# Reshaping a minibinder against a rotifer GH18 protein

A tyrosine sits on the first β-strand of our target, a GH18 domain-containing protein from bdelloid rotifers. The starting design, a 92-residue minibinder, gathers side chains around that ring and pairs its own second strand with the target's. All structures and binding changes here come from computation, not experiment.

Target: MRIVCYYANWSLYRLPNTPILYPDAIHPSLCTHIHVAFALINPTTFKIEPSEKHDTHHTDIFGTPLYHRLLKLKQQKSSLKLLIAVGGWTAGSEAFNNILTNSTTRTTFIQRTKDFLHEWDFDGIDLV

Starting binder: MTEDELREYRARIRVIAEERRRTFGPDPEPAAPYGEPGDLIVFLNADPPVFRKVGADGVSARISRDEFLALIAAGSEDDWIANDPAILAQLQ

Predicted complex (target, then binder):
Amino acid sequence: MRIVCYYANWSLYRLPNTPILYPDAIHPSLCTHIHVAFALINPTTFKIEPSEKHDTHHTDIFGTPLYHRLLKLKQQKSSLKLLIAVGGWTAGSEAFNNILTNSTTRTTFIQRTKDFLHEWDFDGIDLV
Amino acid sequence: MTEDELREYRARIRVIAEERRRTFGPDPEPAAPYGEPGDLIVFLNADPPVFRKVGADGVSARISRDEFLALIAAGSEDDWIANDPAILAQLQ
């Protein structure tokens, strides 16, 4: 049975009086999969790009990059799968569909996706 | 697309993301995630958390917290998860 836990990377920007669920506070025994929402797709290069600086960079306010904090959960549950979710704020669904229906651009997109997954140690991609 | 057009596109996307941040962890998008029939979905940092179940057609539908926990207990060898106080508190 799969229990898919979505984690929204923009939730870290809530006002101070609103509870924030930091990655370190997630109980990974609940989840079989964690999907990080959302990355962007560059419509020219077909690369997946982080949507927030704190996804991949150290920041004074949030410290360690979000992707690394989520990856640490696999140390507590080694079977945990971490996926990157790519959401529907890209320039129109038509542009994204054009990438996938053309064999050349589809092949390029697949390779760029593999590069991203390997760079950040993601187990897969979720196309929402 | 020129470099200037690409820069403008990214700036528009950035503005949209910033506006979502300002509105305080908007509810998960109404688009129903797809998956395998019987998959359970939780949007952990929605406030309150949102729970969904994937139906026979691969499309998810919203369910209650109580139904989500009951399904874990019924469908998992690890039914102790549904009774763990720390997990229950996280899903409030």

Each variant is built on and compared with the baseline, the best design so far. Substitutions are always in the binder.

## R20L/A32L

R20L/A32L scores level with the baseline. On the first helix, Arg20 lies against the target's Trp10 and Trp89. The pose shifts and Leu20 finds no lasting partner, while loop position 32 has none before or after.

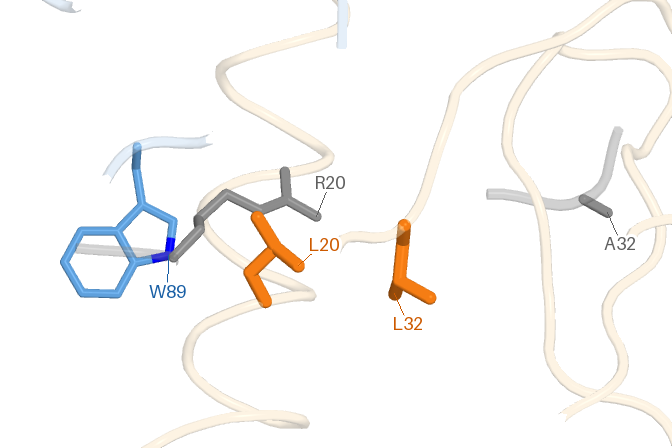
R20L/A32L near target Trp89, with the old binder overlaid on the new pose: old side chains gray, new ones orange, target residues blue. In every panel, a dashed line is a polar contact in that particular model; the text goes by what most predictions agree on, which may be fewer bonds.

## F24L/V42I

With F24L/V42I, predicted binding is essentially unchanged. Leu24, on the first helix, picks up target Ser51. On the second strand, Ile42 keeps valine's backbone pairing and Cys5 contact and also reaches target Ile3 and Leu30. Either β-branched side chain appears acceptable.

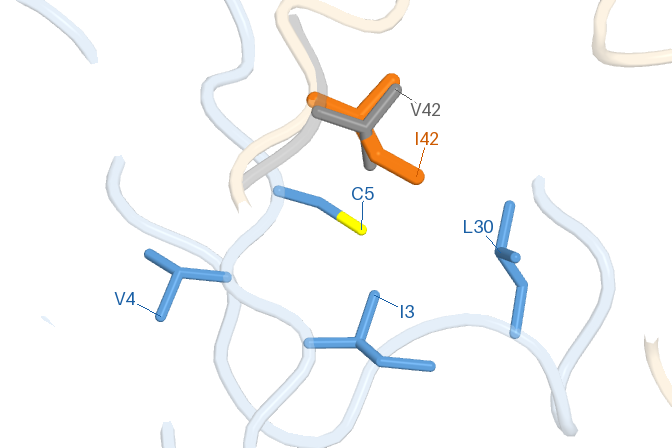
V42I with target Ile3, Val4, Cys5 and Leu30.

## D39P/L91F

D39P/L91F ranks far lower. Proline removes the second strand's salt bridge from Asp39 to target Arg2. On the last helix, Phe91 loses leucine's contact with target Leu30, and the pose shifts. Either substitution could be responsible.

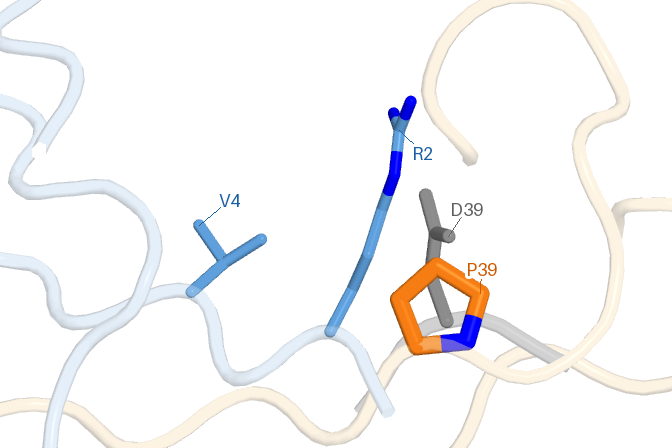
D39P beside target Arg2 and Val4.

## R20L/P30I

Predicted binding is stronger with R20L/P30I, which becomes the baseline. The pose shifts: Leu20 sits against the target's Phe109 and Ile110, away from the tryptophans that arginine touched, and binder Tyr9 gains Phe96 and Val128. On the first strand, Ile30 grazes target Ile125, where proline had no steady partner.

Leucine suits this nonpolar patch, and replacing proline frees a backbone NH, which may help strand pairing. R20L brought no gain alongside A32L, so its partner substitution seems to matter.

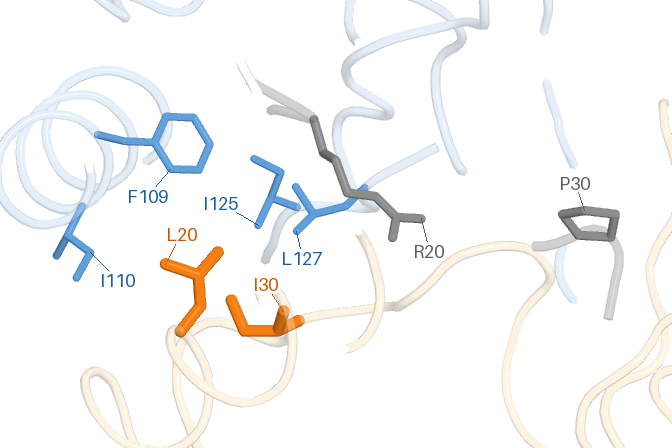
R20L/P30I with target Phe109, Ile110, Ile125 and Leu127, the old binder overlaid on the new pose.

## V15I/E29S

V15I/E29S ranks alongside the baseline. On the first helix, Ile15 touches target Leu100 just as valine does. On the first strand, Ser29 contacts target Lys81 but gives up glutamate's salt bridge to Arg2 and its hydrogen bonds to His33 and the Asp123 and Ile125 backbone. The contacts don't explain why this costs so little.

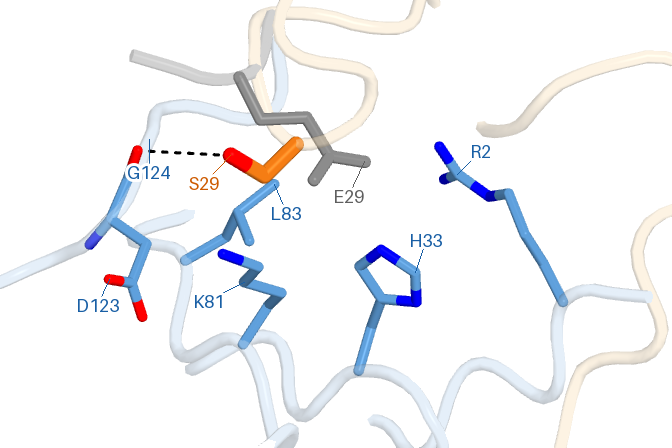
E29S among target Arg2, His33, Lys81, Leu83 and Asp123.

## I16S/N45L

I16S/N45L scores far below the baseline. Ile16, on the first helix, nestles among the target's Phe96, Ile99, Leu100 and Leu127, whereas small, polar serine only brushes Ser93. In the loop after the second strand, Leu45 keeps asparagine's packing but loses its hydrogen bonds to target Ala8, Ser11 and Arg14. Both losses are plausible causes.

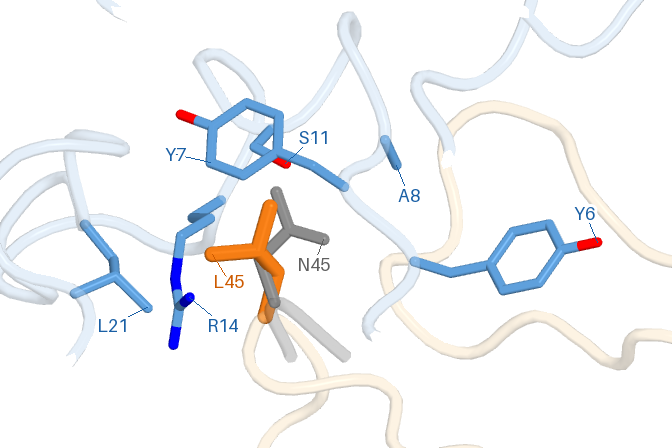
N45L with target Tyr7, Ala8, Ser11, Arg14 and Leu21.

## M1E/F43W

M1E/F43W leaves predicted binding about where it was. Glu1 drops the terminal methionine's contact with target Trp89. On the second strand, Trp43 extends beyond phenylalanine's partner, target Tyr6, to Ala8, Trp10, Ala37 and Phe38. The bigger ring fits without an evident reward.

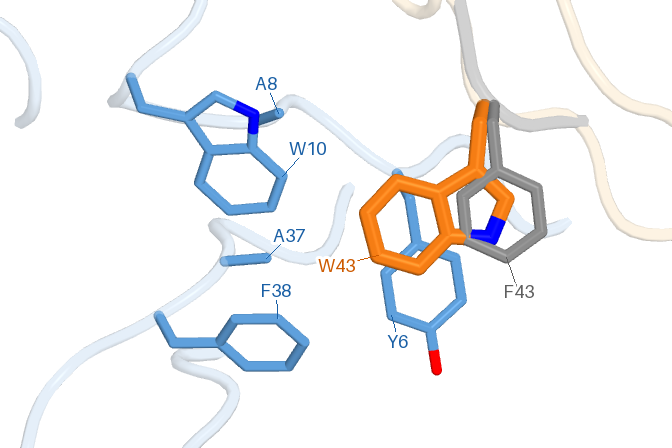
F43W with target Tyr6, Ala8, Trp10, Ala37 and Phe38.

## L44Q/N45L

The score holds steady with L44Q/N45L. In the loop, Gln44 touches target Leu30 in place of leucine's Cys5, Ile26 and backbone bond to Tyr6. Leu45 again lacks the hydrogen bonds to Ala8 and Ser11, though it keeps the one to Arg14. Since N45L is tolerated here, I16S becomes the likelier cause of the earlier drop.

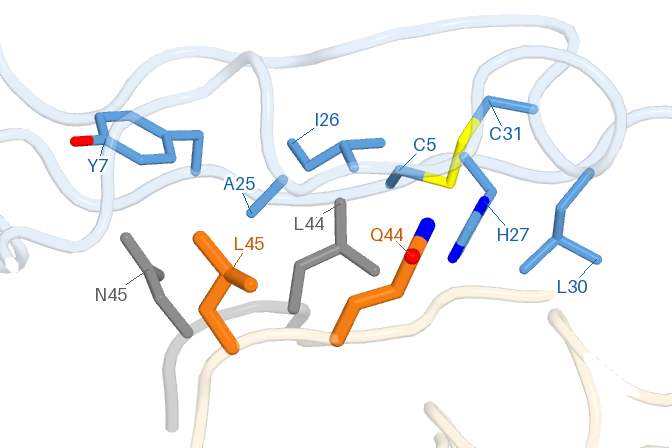
L44Q/N45L near target Cys5, Tyr7, Ile26 and Leu30.

## F43M/A86S

F43M/A86S ranks neither higher nor lower. Met43 still lies on target Tyr6, suggesting that this contact needs no aromatic ring. On the last helix, Ser86 turns alanine's packing against target His27 into a hydrogen bond.

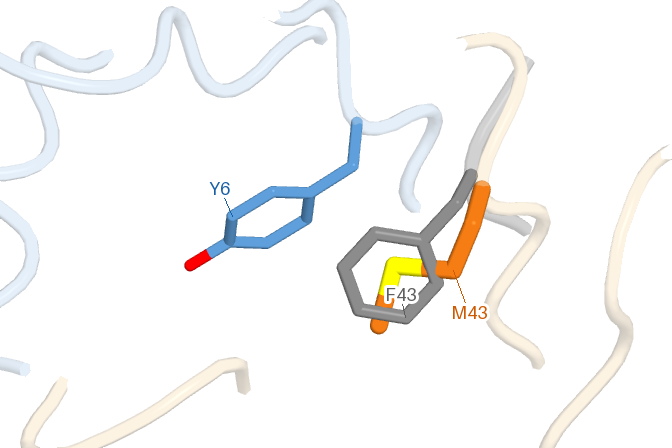
F43M against target Tyr6.

## M1Q/L40A

For M1Q/L40A, predicted binding is much the same. Gln1 retains methionine's contact with target Trp89. On the second strand, Ala40 loses leucine's contact with the target's Met1 but preserves the backbone bonds to Arg2 and Val4, which may be this position's main contribution.

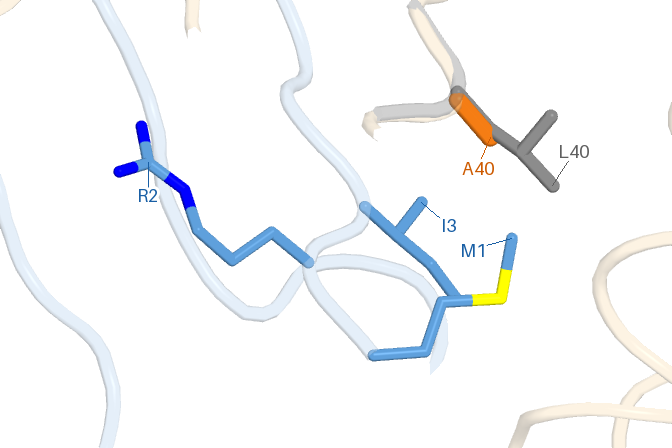
L40A beside target Met1, Arg2 and Ile3.

## I16K/E36A

I16K/E36A scores below the baseline. The pose shifts, and Lys16 abandons isoleucine's hydrophobic cluster for target Tyr13 and a salt bridge with Glu52. Ala36 removes only a faint loop contact with target Arg2. As with serine, a polar side chain at 16 seems a poor match for the cluster.

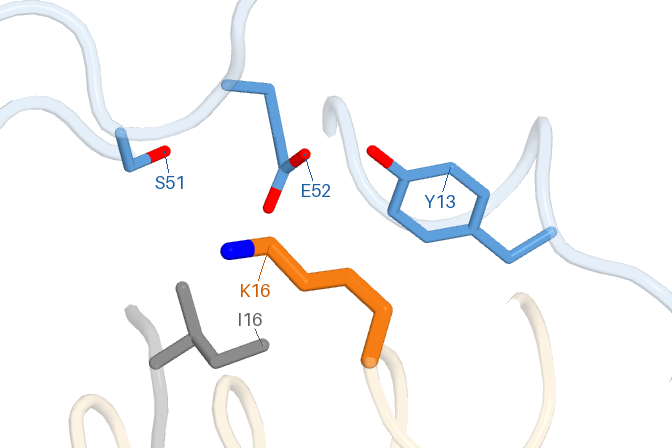
I16K with target Tyr13, Ser51 and Glu52, the old binder overlaid on the new pose.

## P28I/A32L

P28I/A32L ranks higher and is carried forward as the baseline. These loop residues flank the first strand and keep their partners: Ile28 rests on target Leu117, and Leu32 skims Asp126 and Leu127.

Along the first helix, Ile16 gains target Phe109, Glu19 gains Ile110, and Leu20 trades Phe109 for Thr113. Removing another proline may let the helix settle better, though neither substitution is tested alone.

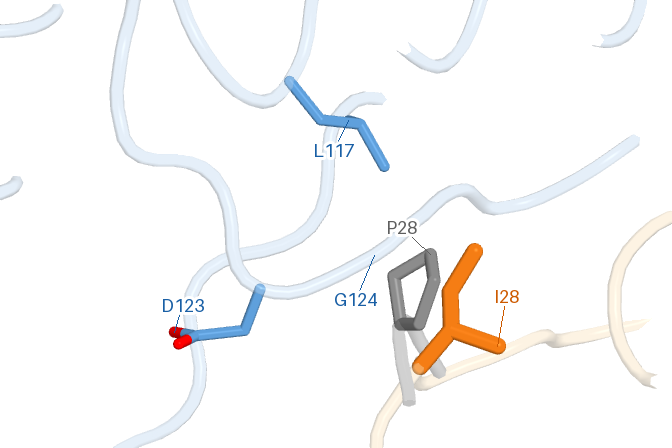
P28I with target Leu117, Asp123 and Gly124.

## E3P/D27N

E3P/D27N scores on a par with the baseline. Position 3, at the start of the first helix, has no stable target contact as either residue. In the loop, Asn27 is as marginal a neighbor of target Asp123 as aspartate is.

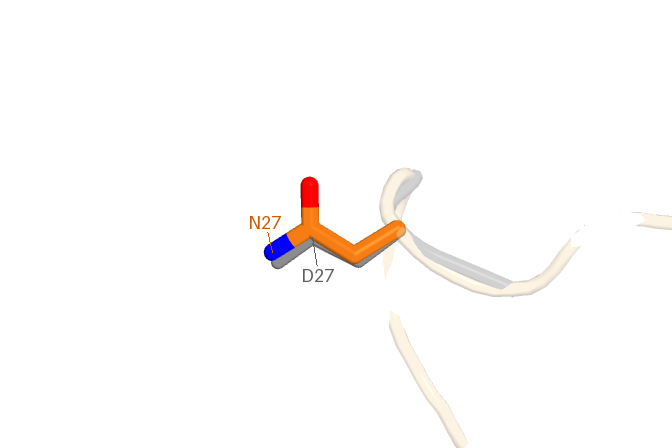
D27N, with no target residue close enough to be drawn.

## E19S/L91K

Predicted binding weakens with E19S/L91K. On the first helix, Ser19 still touches target Arg106 and Ile110 but cannot form glutamate's salt bridge to the arginine. Charged Lys91 loses leucine's nonpolar contact with target Leu30. Either loss could account for the decline.

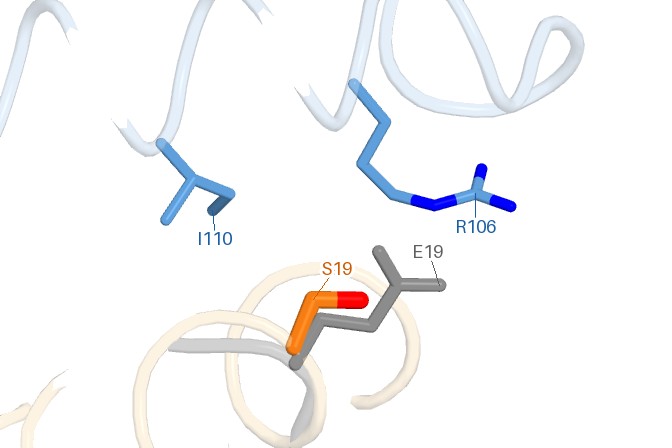
E19S with target Arg106 and Ile110.

## L32H/L91F

L32H/L91F falls far below the baseline in score. His32, like leucine, only skims target Asp126 and Leu127, and this time Phe91 does reach Leu30. These contacts leave the size of the drop unexplained, although binder Glu29 loses target His33 and Asp123. Both variants containing L91F fare badly, casting suspicion on the bulky ring.

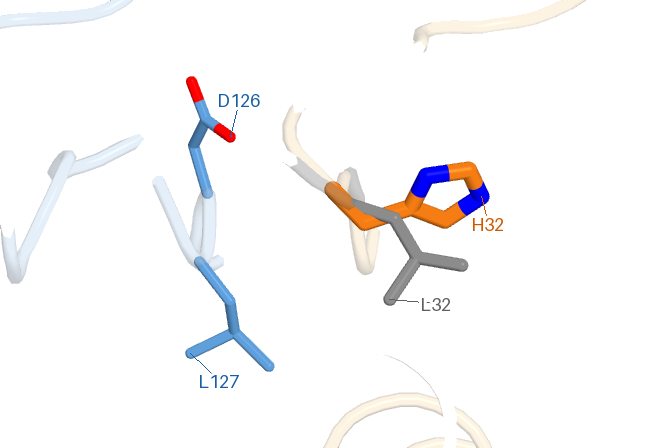
L32H beside target Asp126 and Leu127.

## I28T/L44V

With I28T/L44V, the design ranks lower. Threonine, smaller and more polar than Ile28, has only a tenuous hold on target Leu117. Val44 keeps target Cys5 and the Tyr6 backbone bond while exchanging Ile26 for Tyr7 and Leu21. Position 44 tolerated glutamine earlier, so I28T looks the likelier cause.

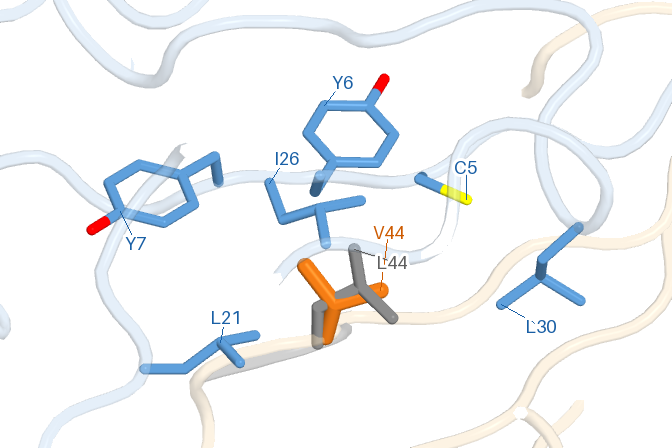
L44V among target Cys5, Tyr6, Tyr7, Leu21 and Ile26.

## F24D/I30E

F24D/I30E gives weaker predicted binding. Phe24 covers the target's Thr113, Lys114 and Leu117, whereas aspartate scarcely reaches Lys114. Glu30 replaces isoleucine's light contacts with hydrogen bonds to target His33 and the Asp123 and Ile125 backbone. Those were Glu29's partners, suggesting that the strand has slipped. The new bonds may not repay the lost nonpolar packing.

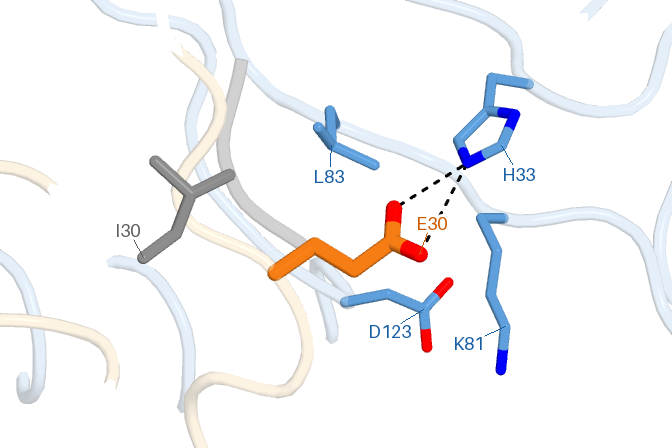
I30E with target His33, Lys81, Leu83 and Asp123, the old binder overlaid on the new pose.

## I28W/L91K

Predicted binding is much weaker for I28W/L91K. Trp28 keeps isoleucine's partner, target Leu117, adds Lys114, Asp123 and Gly124, and hydrogen-bonds to the Phe122 backbone. However, neighboring Glu29 loses its packing on target Lys81, Leu83 and Asp123, perhaps crowded by the ring. Lys91 again fails to hold Leu30.

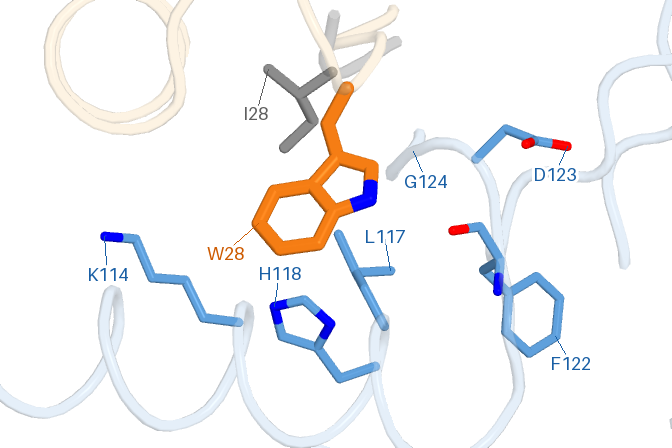
I28W with target Lys114, Leu117, Phe122, Asp123 and Gly124.

## What this target wants

The best design is R20L/P28I/P30I/A32L, which ranks above the start and has a confidently predicted interface.

Final binder: MTEDELREYRARIRVIAEELRRTFGPDIEIALPYGEPGDLIVFLNADPPVFRKVGADGVSARISRDEFLALIAAGSEDDWIANDPAILAQLQ

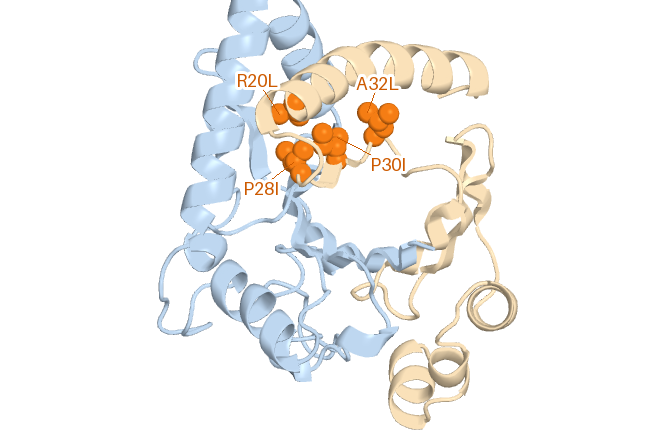
The final complex, target pale blue and binder pale orange, with side chains that differ from the start as orange spheres.

The predictions favor a binder that pairs backbones with the target in two places: Glu29 and Ala31 along target residues 123–127, and Leu40, Val42 and Leu44 along target residues 2–6. Side chains in the second stretch are fairly forgiving. Around the first, the preferred design has isoleucine instead of proline at 28 and 30, and leucine at 32.

On the first helix, the models favor hydrophobic Ile16, Leu20 and Phe24 against the target surface running from Phe96 to Leu117, with Glu19 pairing with target Arg106. On the last helix, Leu91 is best kept against target Leu30, since every variant replacing it with phenylalanine or lysine ranks lower.

Polar residues at 16, aspartate at 24, and threonine or tryptophan at 28 also look best avoided. Because substitutions come in pairs, these preferences remain inferences, and extra contacts alone are no guarantee of stronger predicted binding.